Scientist: How does a binder cover exposed greasy side chains while also satisfying the charges and backbone groups around them? That is the problem posed by this site, formed from strands and loops of a Deinococcus cold-shock protein, or possibly one domain of it.

The target sequence is MTDPQRVTAHFGEDLGGASLPGSITAMEGRGGVLRVALTPPTDGPQPSTGSECELEMHDGGRFRFVVTELLPESAEYRMKLLGKG

The starting minibinder, 91 residues long, is SYSKKQAKKILKDYLEDEKELRKESPNFSKDPADRAALFAYLFANMPEDNITVKGEDMTISVNITKDEVTVTFFDKNGNELASHTVKKPKQ

Predicted structure:
């Protein structure tokens, strides 16, 4: 098993512009759903279903996603791809 | 990170599900350029390899070198639809 893909999730005003470090743990389903583990915010609201973010990759590339499901036991989120940032 | 077998399955599942993805959500991106870029990042930690998966209407090629991953989509006539190259992350 190799190292997971590290990302940073940049959220909008509804989460106070939070940037949360994390990793892509899996690609699921029909080729557009990621499971992403995120460090919980230290203060302010947690991501919820419908939250939009940009996932910033290791080289600065960005993709827009929307959270579709919370997986709280593992601090993961399912996210669907909206497009490149 | 993914094995070659896992990567092939991800690509085959994407090509088989593409029609249903178009029906389910017009708001979610199905653009080959977006997908080529996403797949390049997902496969960036894999060892050197060449992977080609052929569907009915498209072919996806993944070229993995020691330094880079390139994902290319081709139409059924062999014309390039999209290509994206990602440098591998430093360990």
């Amino acid at each position: 098993m190799t190292d997971p893909q590290r990302v940073t999730a940049h959220f909008g005003e509804d989460l106070g512009g939070a940037s949360l470090p994390g990793s892509i743990t899996a690609m699921e389903g029909r080729g557009g759903v990621l499971r992403v583990a995120l460090t919980p915010p230290t203060d302010g609201p947690q991501p919820s279903t419908g939250s939009e973010c940009e996932l910033e990759m290791h080289d600065g590339g960005r993709f827009r996603f929307v959270v579709t499901e919370l997986l709280p036991e593992s601090a993961e989120y399912r996210m669907k791809l909206l497009g490149k940032g | 990170s993914y094995s070659k077998k896992q990567a092939k399955k991800i690509l085959k599942d994407y090509l088989e599900d593409e029609k249903e993805l178009r029906k389910e959500s017009p708001n979610f991106s199905k653009d080959p350029a977006d997908r080529a870029a996403l797949f390049a990042y997902l496969f960036a930690n894999m060892p050197e390899d060449n992977i080609t998966v052929k569907g009915e209407d498209m072919t996806i090629s993944v070229n993995i070198t020691k330094d880079e991953v390139t994902v290319t989509f081709f139409d059924k006539n062999g014309n390039e639809l999209a290509s994206h190259t990602v440098k591998k992350p430093k360990q």

Colleague: Its second helix lies across the target's Met27, Phe63 and Phe65, while the preceding loop meets the target's Leu81. Every structure and outcome here reflects a computed picture of the interface, not a laboratory measurement. Each round is compared with the reference, the best design so far.

Scientist: What comes of tyrosine in place of Arg35 and phenylalanine in place of Ala37? The arginine touches target Leu81 and hydrogen-bonds to target Gly31's backbone, and the alanine meets target Phe63.

Colleague: Computed binding holds steady, so the reference stays. Tyr35 keeps the leucine contact without the hydrogen bond, and Phe37 adds target Lys84. Gain and loss may cancel.

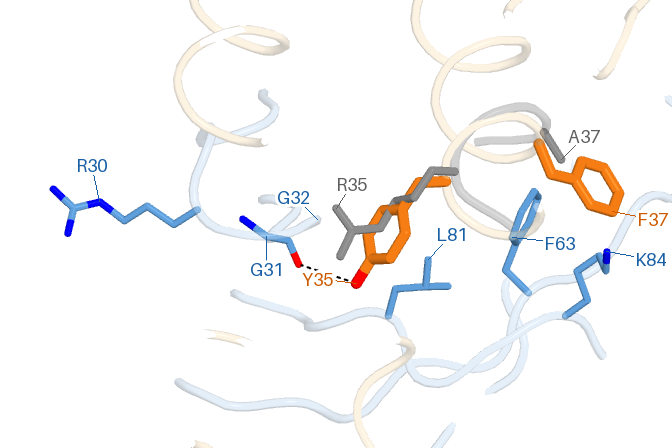
Tyrosine in place of Arg35 and phenylalanine in place of Ala37 near target Leu81 and Phe63, with old side chains gray, new ones orange and target residues blue. Dashes in these pictures mark polar contacts in a single prediction; some don't hold up in repeat predictions, and the text doesn't count them.

Scientist: And phenylalanine in place of Tyr41, with valine in place of Leu42? The tyrosine contacts target Met57, His58 and Phe63 and hydrogen-bonds to Asp59. The leucine covers target Ile24, Met27 and Leu34.

Colleague: The modelled interface is about as good, and neither edit is kept. Phe41 loses the Asp59 bond, and Val42 reaches only the methionine. New contacts from binder Ile10 and Leu38 may compensate.

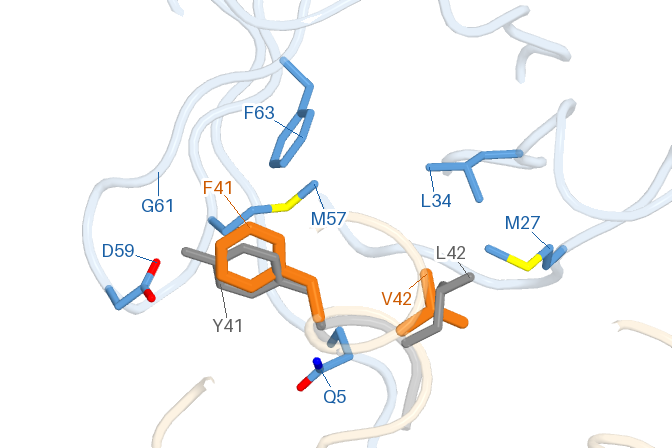
Phenylalanine in place of Tyr41 and valine in place of Leu42, with target Met27, Asp59 and Phe63.

Scientist: What about methionine in place of Asn27 and valine in place of Phe28? The asparagine grazes target Leu82, and the phenylalanine rests against target Val66, Lys80 and Leu82.

Colleague: Computed binding goes up, making this the reference. Yet the new methionine only brushes target Leu81 and Leu82, and Val28 retains just Lys80. Binder Ile10 gains target Met27, but it also does so in the neutral rounds, so the contacts leave this unexplained.

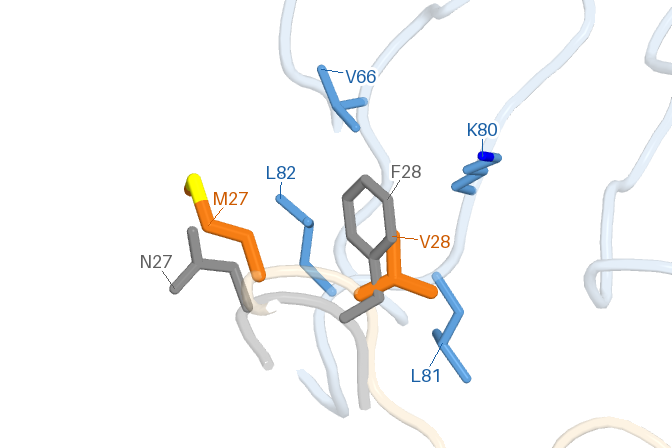
Methionine in place of Asn27 and valine in place of Phe28, with target Val66, Lys80 and Leu82.

Scientist: Next is tyrosine in place of Ser29, which touches target Leu81 and Leu82 and shares a backbone-to-backbone hydrogen bond with Leu81.

Colleague: That design is predicted to bind more weakly. Tyr29 makes no lasting target contact, and the backbone bond disappears. The ring probably cannot fit where the chains approach so closely.

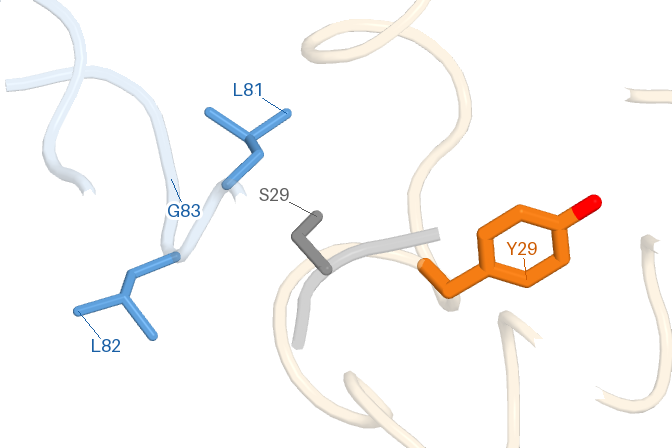
Tyrosine in place of Ser29, with target Leu81, Leu82 and Gly83.

Scientist: How about methionine in place of both that same Ser29 and Leu42, which covers target Ile24, Met27 and Leu34?

Colleague: The modelled interface deteriorates sharply. Met29 touches target Leu81 without the backbone bond, Met42 misses Leu34, and binder Leu38 leaves target Phe65. The loop may again be displaced, though either edit could contribute.

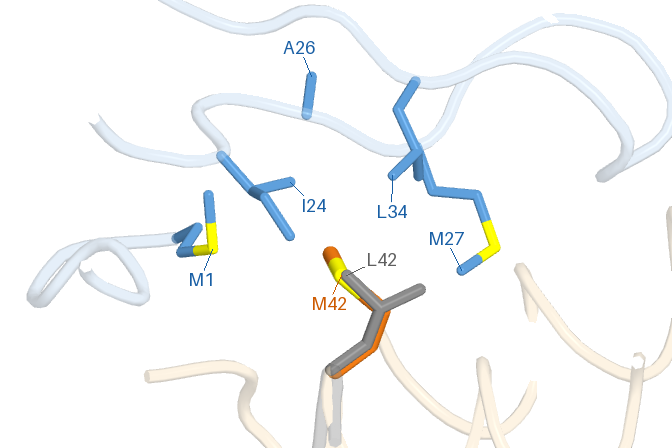
Methionine in place of Leu42, with target Ile24, Met27 and Leu34.

Scientist: What does tyrosine in place of Ser1 do? The serine hydrogen-bonds to target Thr2 through both backbone and side chain.

Colleague: Computed binding goes down. Tyr1 leans on the threonine with neither bond. Apparently that contact is a poor substitute, even with a new salt bridge between binder Glu24 and target Arg30.

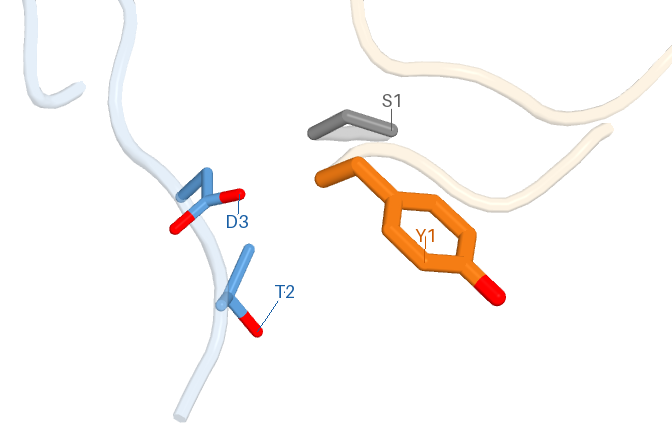
Tyrosine in place of Ser1, with target Thr2 and Asp3.

Scientist: Then comes tryptophan in place of Val28, which touches target Lys80, and histidine in place of Pro89, which touches target His58.

Colleague: Weaker binding is predicted. Trp28 adds target Gly31 and Val33, and His89 retains the proline's partner. However, binder Ser29 loses target Leu82, and binder Lys87 loses its backbone bond to target His58. Those losses may outweigh the extra coverage.

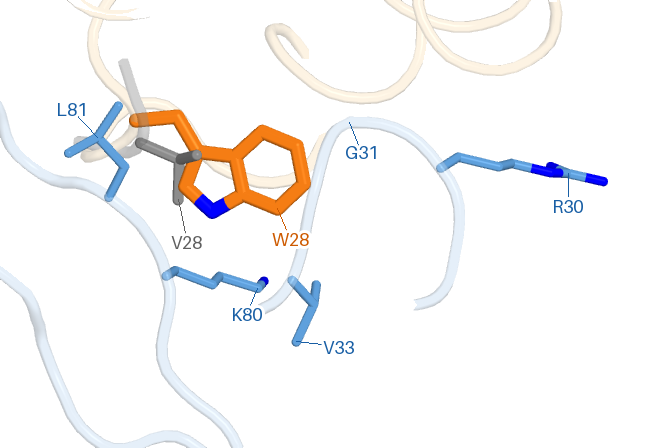
Tryptophan in place of Val28, with target Gly31, Val33 and Lys80.

Scientist: And serine in place of Ala33, which only skims target Lys84?

Colleague: Computed binding is essentially unchanged, so alanine stays. Ser33 does hydrogen-bond to the lysine, but at the rim such a bond may merely replace one with water.

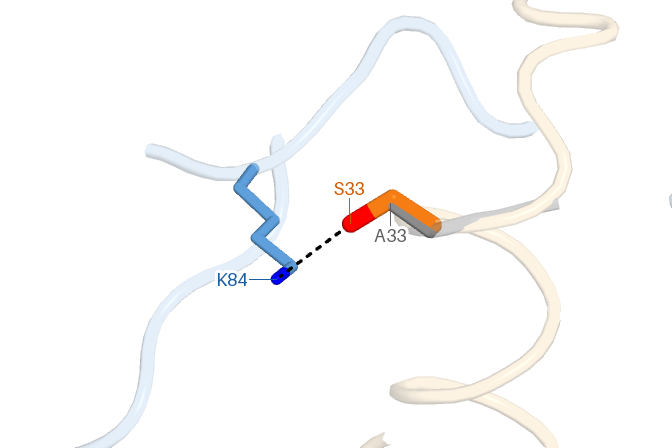
Serine in place of Ala33, with target Lys84.

Scientist: What about glycine in place of the binder's Met27 and histidine in place of Tyr41? The methionine brushes target Leu81 and Leu82, and the tyrosine meets target Met57, His58, Asp59 and Phe63.

Colleague: The modelled interface deteriorates. His41 preserves the Asp59 hydrogen bond but misses His58, while Gly27 just grazes Leu82. Glycine may loosen the loop, but the two effects cannot be separated.

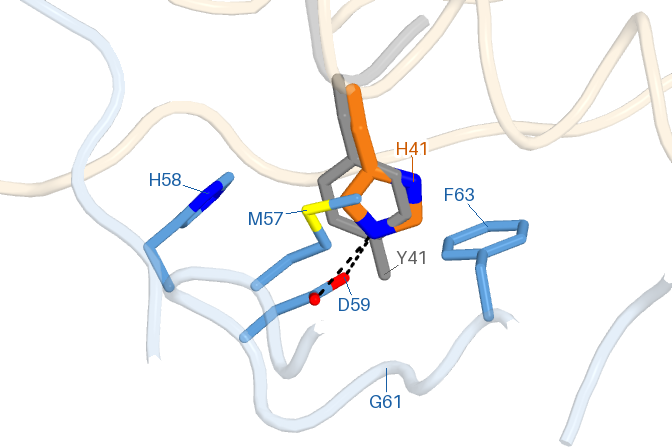
Histidine in place of Tyr41, with target His58, Asp59 and Phe63.

Scientist: Suppose we have tyrosine in place of Ser1, which bonds to target Thr2, and tryptophan in place of Ala37, which sits against target Phe63.

Colleague: Computed binding goes down steeply. Tyr1 loses the hydrogen bonds. Trp37 spreads over target Met57, Phe63 and Phe65, but binder Ser29, Asp34 and Arg35 lose contacts along the target's Leu81 strand. Since the drop exceeds that with Tyr1 alone, the tryptophan may be wedging the surfaces apart.

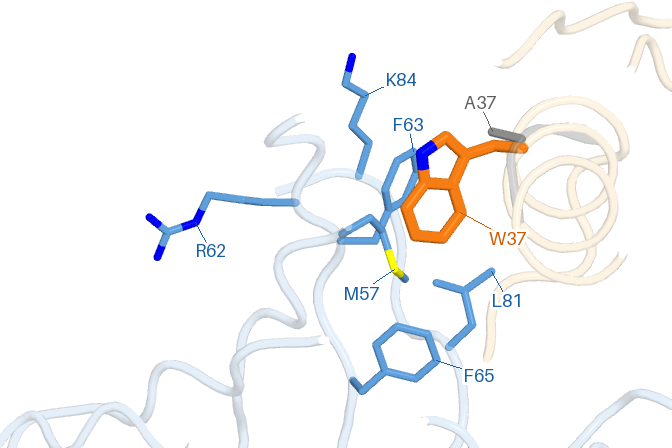
Tryptophan in place of Ala37, with target Met57, Phe63 and Phe65.

Scientist: Now take alanine in place of Ser29 and histidine in place of Tyr41, the hydrogen-bond partners of target Leu81 and Asp59 respectively.

Colleague: This design is predicted to bind more weakly. Both bonds survive, so alanine seems small enough for the loop. His41 lacks the contact with target His58, and binder Ser1 loses a bond to target Thr2, but the cause remains uncertain.

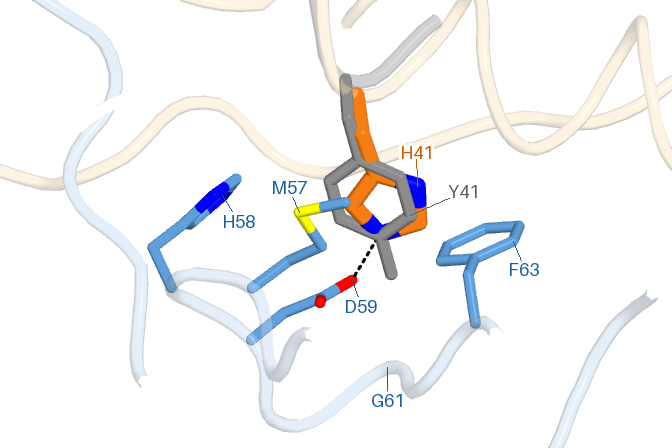
Histidine in place of Tyr41, with target Met57, His58 and Asp59.

Scientist: What follows from tryptophan in place of Leu38 and alanine in place of Tyr41? The leucine contacts target Met27 and Phe65, and the tyrosine spans target Met57 through Asp59, plus Phe63.

Colleague: There is a large fall in computed binding. Trp38 reaches widely, including target Ile24, Leu34 and Phe63, but Ala41 gives up Met57 through Asp59, and binder Ser29 loses its backbone bond. Added bulk may shift the helix while alanine leaves a gap.

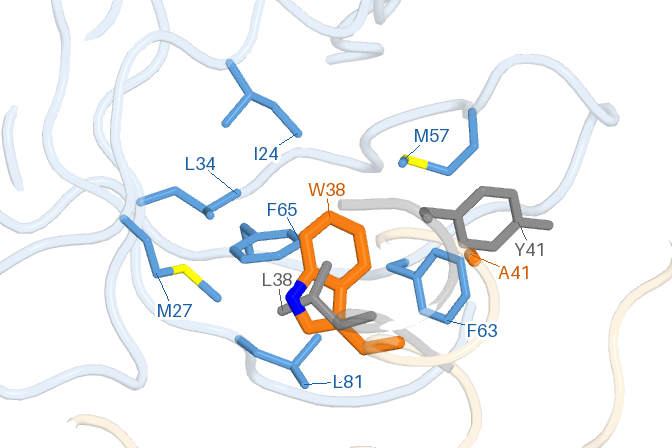
Tryptophan in place of Leu38 and alanine in place of Tyr41, with target Leu34, Phe63 and Phe65.

Scientist: And valine in place of Ala37, against target Phe63?

Colleague: The modelled interface deteriorates. Val37 keeps that contact, but binder Ser1 loses its bonds to target Thr2, and binder Glu24 its salt bridge to target Lys80. Size alone is an unlikely reason, since phenylalanine is tolerated here alongside Tyr35. Valine's branching next to the backbone may suit the helix poorly.

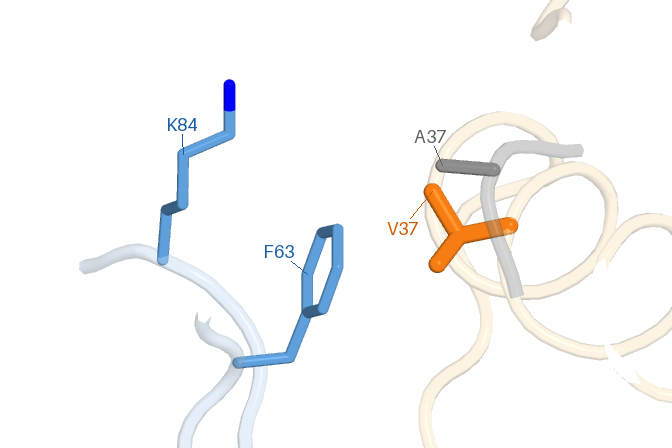
Valine in place of Ala37, with target Phe63 and Lys84.

Scientist: How does asparagine in place of Ser29 fare with valine in place of Pro89? The serine pairs with target Leu81's backbone, and the proline meets target His58.

Colleague: Computed binding goes down. Val89 retains the contact, while Asn29 trades the Leu81 bond for one to target Leu82's backbone. That new bond probably cannot replace the original pairing, although the valine may also carry a cost.

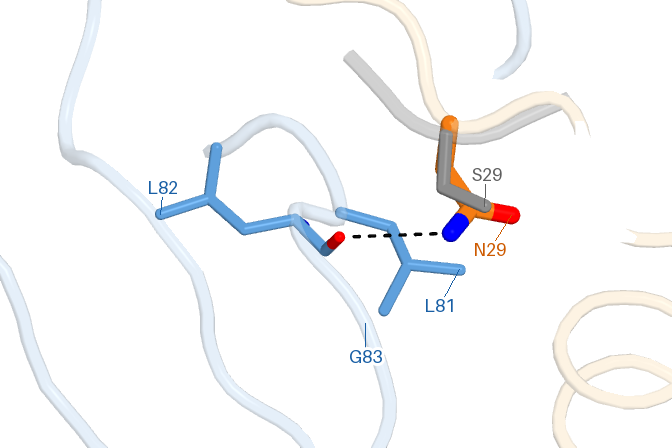
Asparagine in place of Ser29, with target Leu81 and Leu82.

Scientist: Consider glycine in place of Asp13 and histidine in place of Tyr41. The aspartate grazes target Gly29 and Arg30, and the tyrosine covers the patch around target Asp59.

Colleague: The prediction is weaker binding. Gly13 only skims target Gly31. His41 keeps the Asp59 bond and adds a backbone bond to target Gln5, but misses target His58. Glycine could destabilize the first helix, though this round does not isolate it.

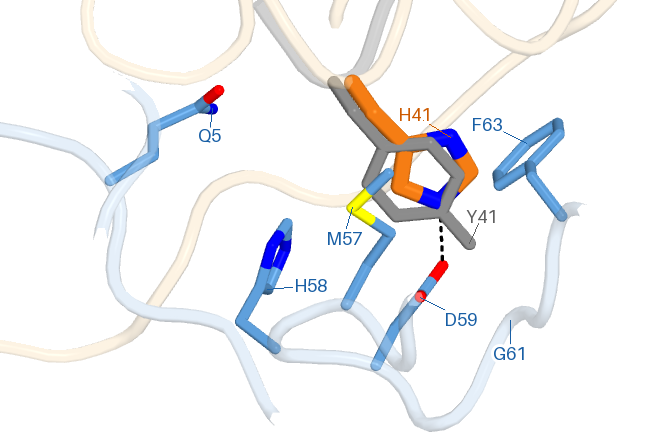
Histidine in place of Tyr41, with target Gln5, Asp59 and Phe63.

Scientist: What about tyrosine in place of Arg35, which touches target Leu81, and histidine in place of Tyr41, on that same Asp59 patch?

Colleague: The design is predicted to bind more tightly and becomes the reference. Tyr35 lies against Leu81, while His41 bonds to Asp59 and touches target Gly61 and Phe63. Binder Leu38 gains Phe63 too, and binder Leu42 gains a backbone bond to target Gln5. Neither edit brings a gain in its earlier pairings, so perhaps together they seat the helix better, or their earlier partners mask a benefit.

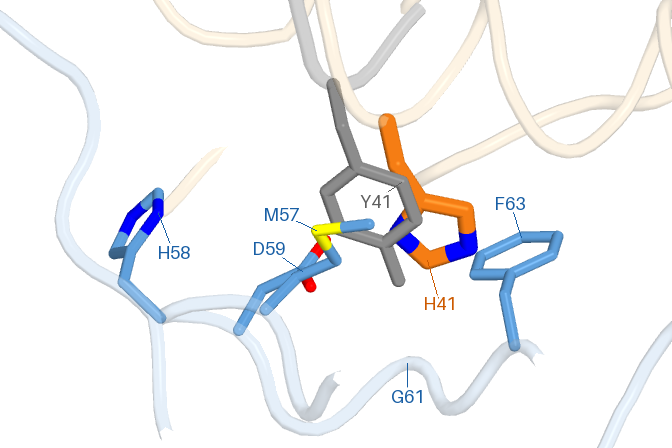
Histidine in place of Tyr41, with target Asp59, Gly61 and Phe63.

Scientist: And asparagine in place of the binder's Met27, which now rests on target Leu82?

Colleague: Computed binding goes down, so methionine stays. Asn27 hardly reaches the leucine. This single reversal suggests that a long nonpolar side chain is useful there, at least in this reference.

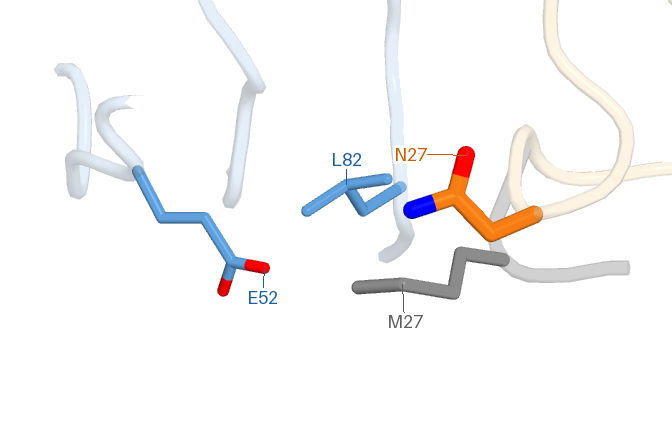
Asparagine in place of binder Met27, with target Glu52 and Leu82.

Scientist: What happens with proline in place of Ser25, a loop residue without any persistent target contact?

Colleague: The modelled interface improves, and this becomes the reference. Pro25 has no persistent contact either, so contacts do not explain the gain. Proline restricts the backbone and may hold the loop in a suitable shape.

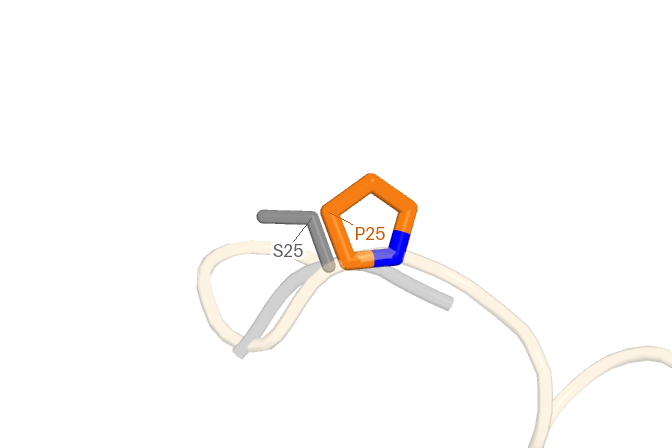
Proline in place of Ser25, with no target residue near enough to draw.

Scientist: Which design is best overall?

Colleague: The one carrying Pro25, Met27, Val28, Tyr35 and His41. It is predicted to bind far more tightly than the start, with a confidently modelled interface.

Its sequence is SYSKKQAKKILKDYLEDEKELRKEPPMVSKDPADYAALFAHLFANMPEDNITVKGEDMTISVNITKDEVTVTFFDKNGNELASHTVKKPKQ

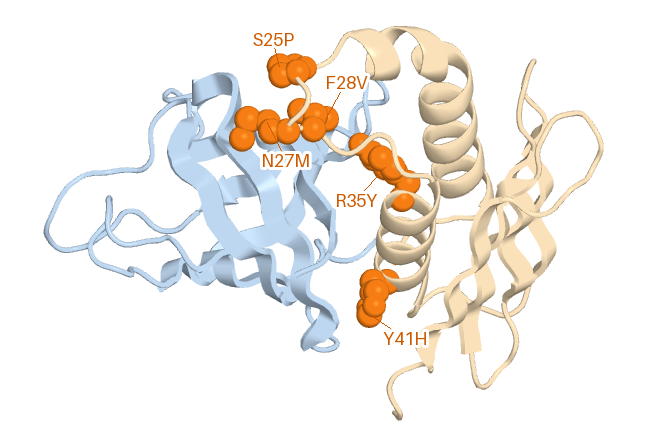
The whole final complex, with the target pale blue, the binder pale orange and side chains that differ from the start as orange spheres.

Scientist: So what does this target want from a binder?

Colleague: The predictions favor a nonpolar helix face, with binder Ala37, Leu38, Phe39 and Leu42 covering target Met27, Phe63, Phe65 and Leu81. Beside it they favor a pair of rings: Tyr35 against target Leu81, together with His41 hydrogen-bonding to target Asp59.

In the binder's loop they favor a small Ser29 whose backbone pairs with target Leu81, methionine at 27 against target Leu82, and proline at 25. Polar contacts line the rim, where binder Glu24 forms a salt bridge with target Lys80 and binder Asp17 bonds to target Arg30's backbone.

They disfavor larger residues at binder position 29, tyrosine at 1 and valine at 37. Tryptophan at 28, 37 or 38 and glycine at 13 or 27 also look unfavorable, though only paired edits support that. Each of those tryptophans touches more of the target while computed binding falls, so extra coverage seems worthwhile only if the existing fit survives.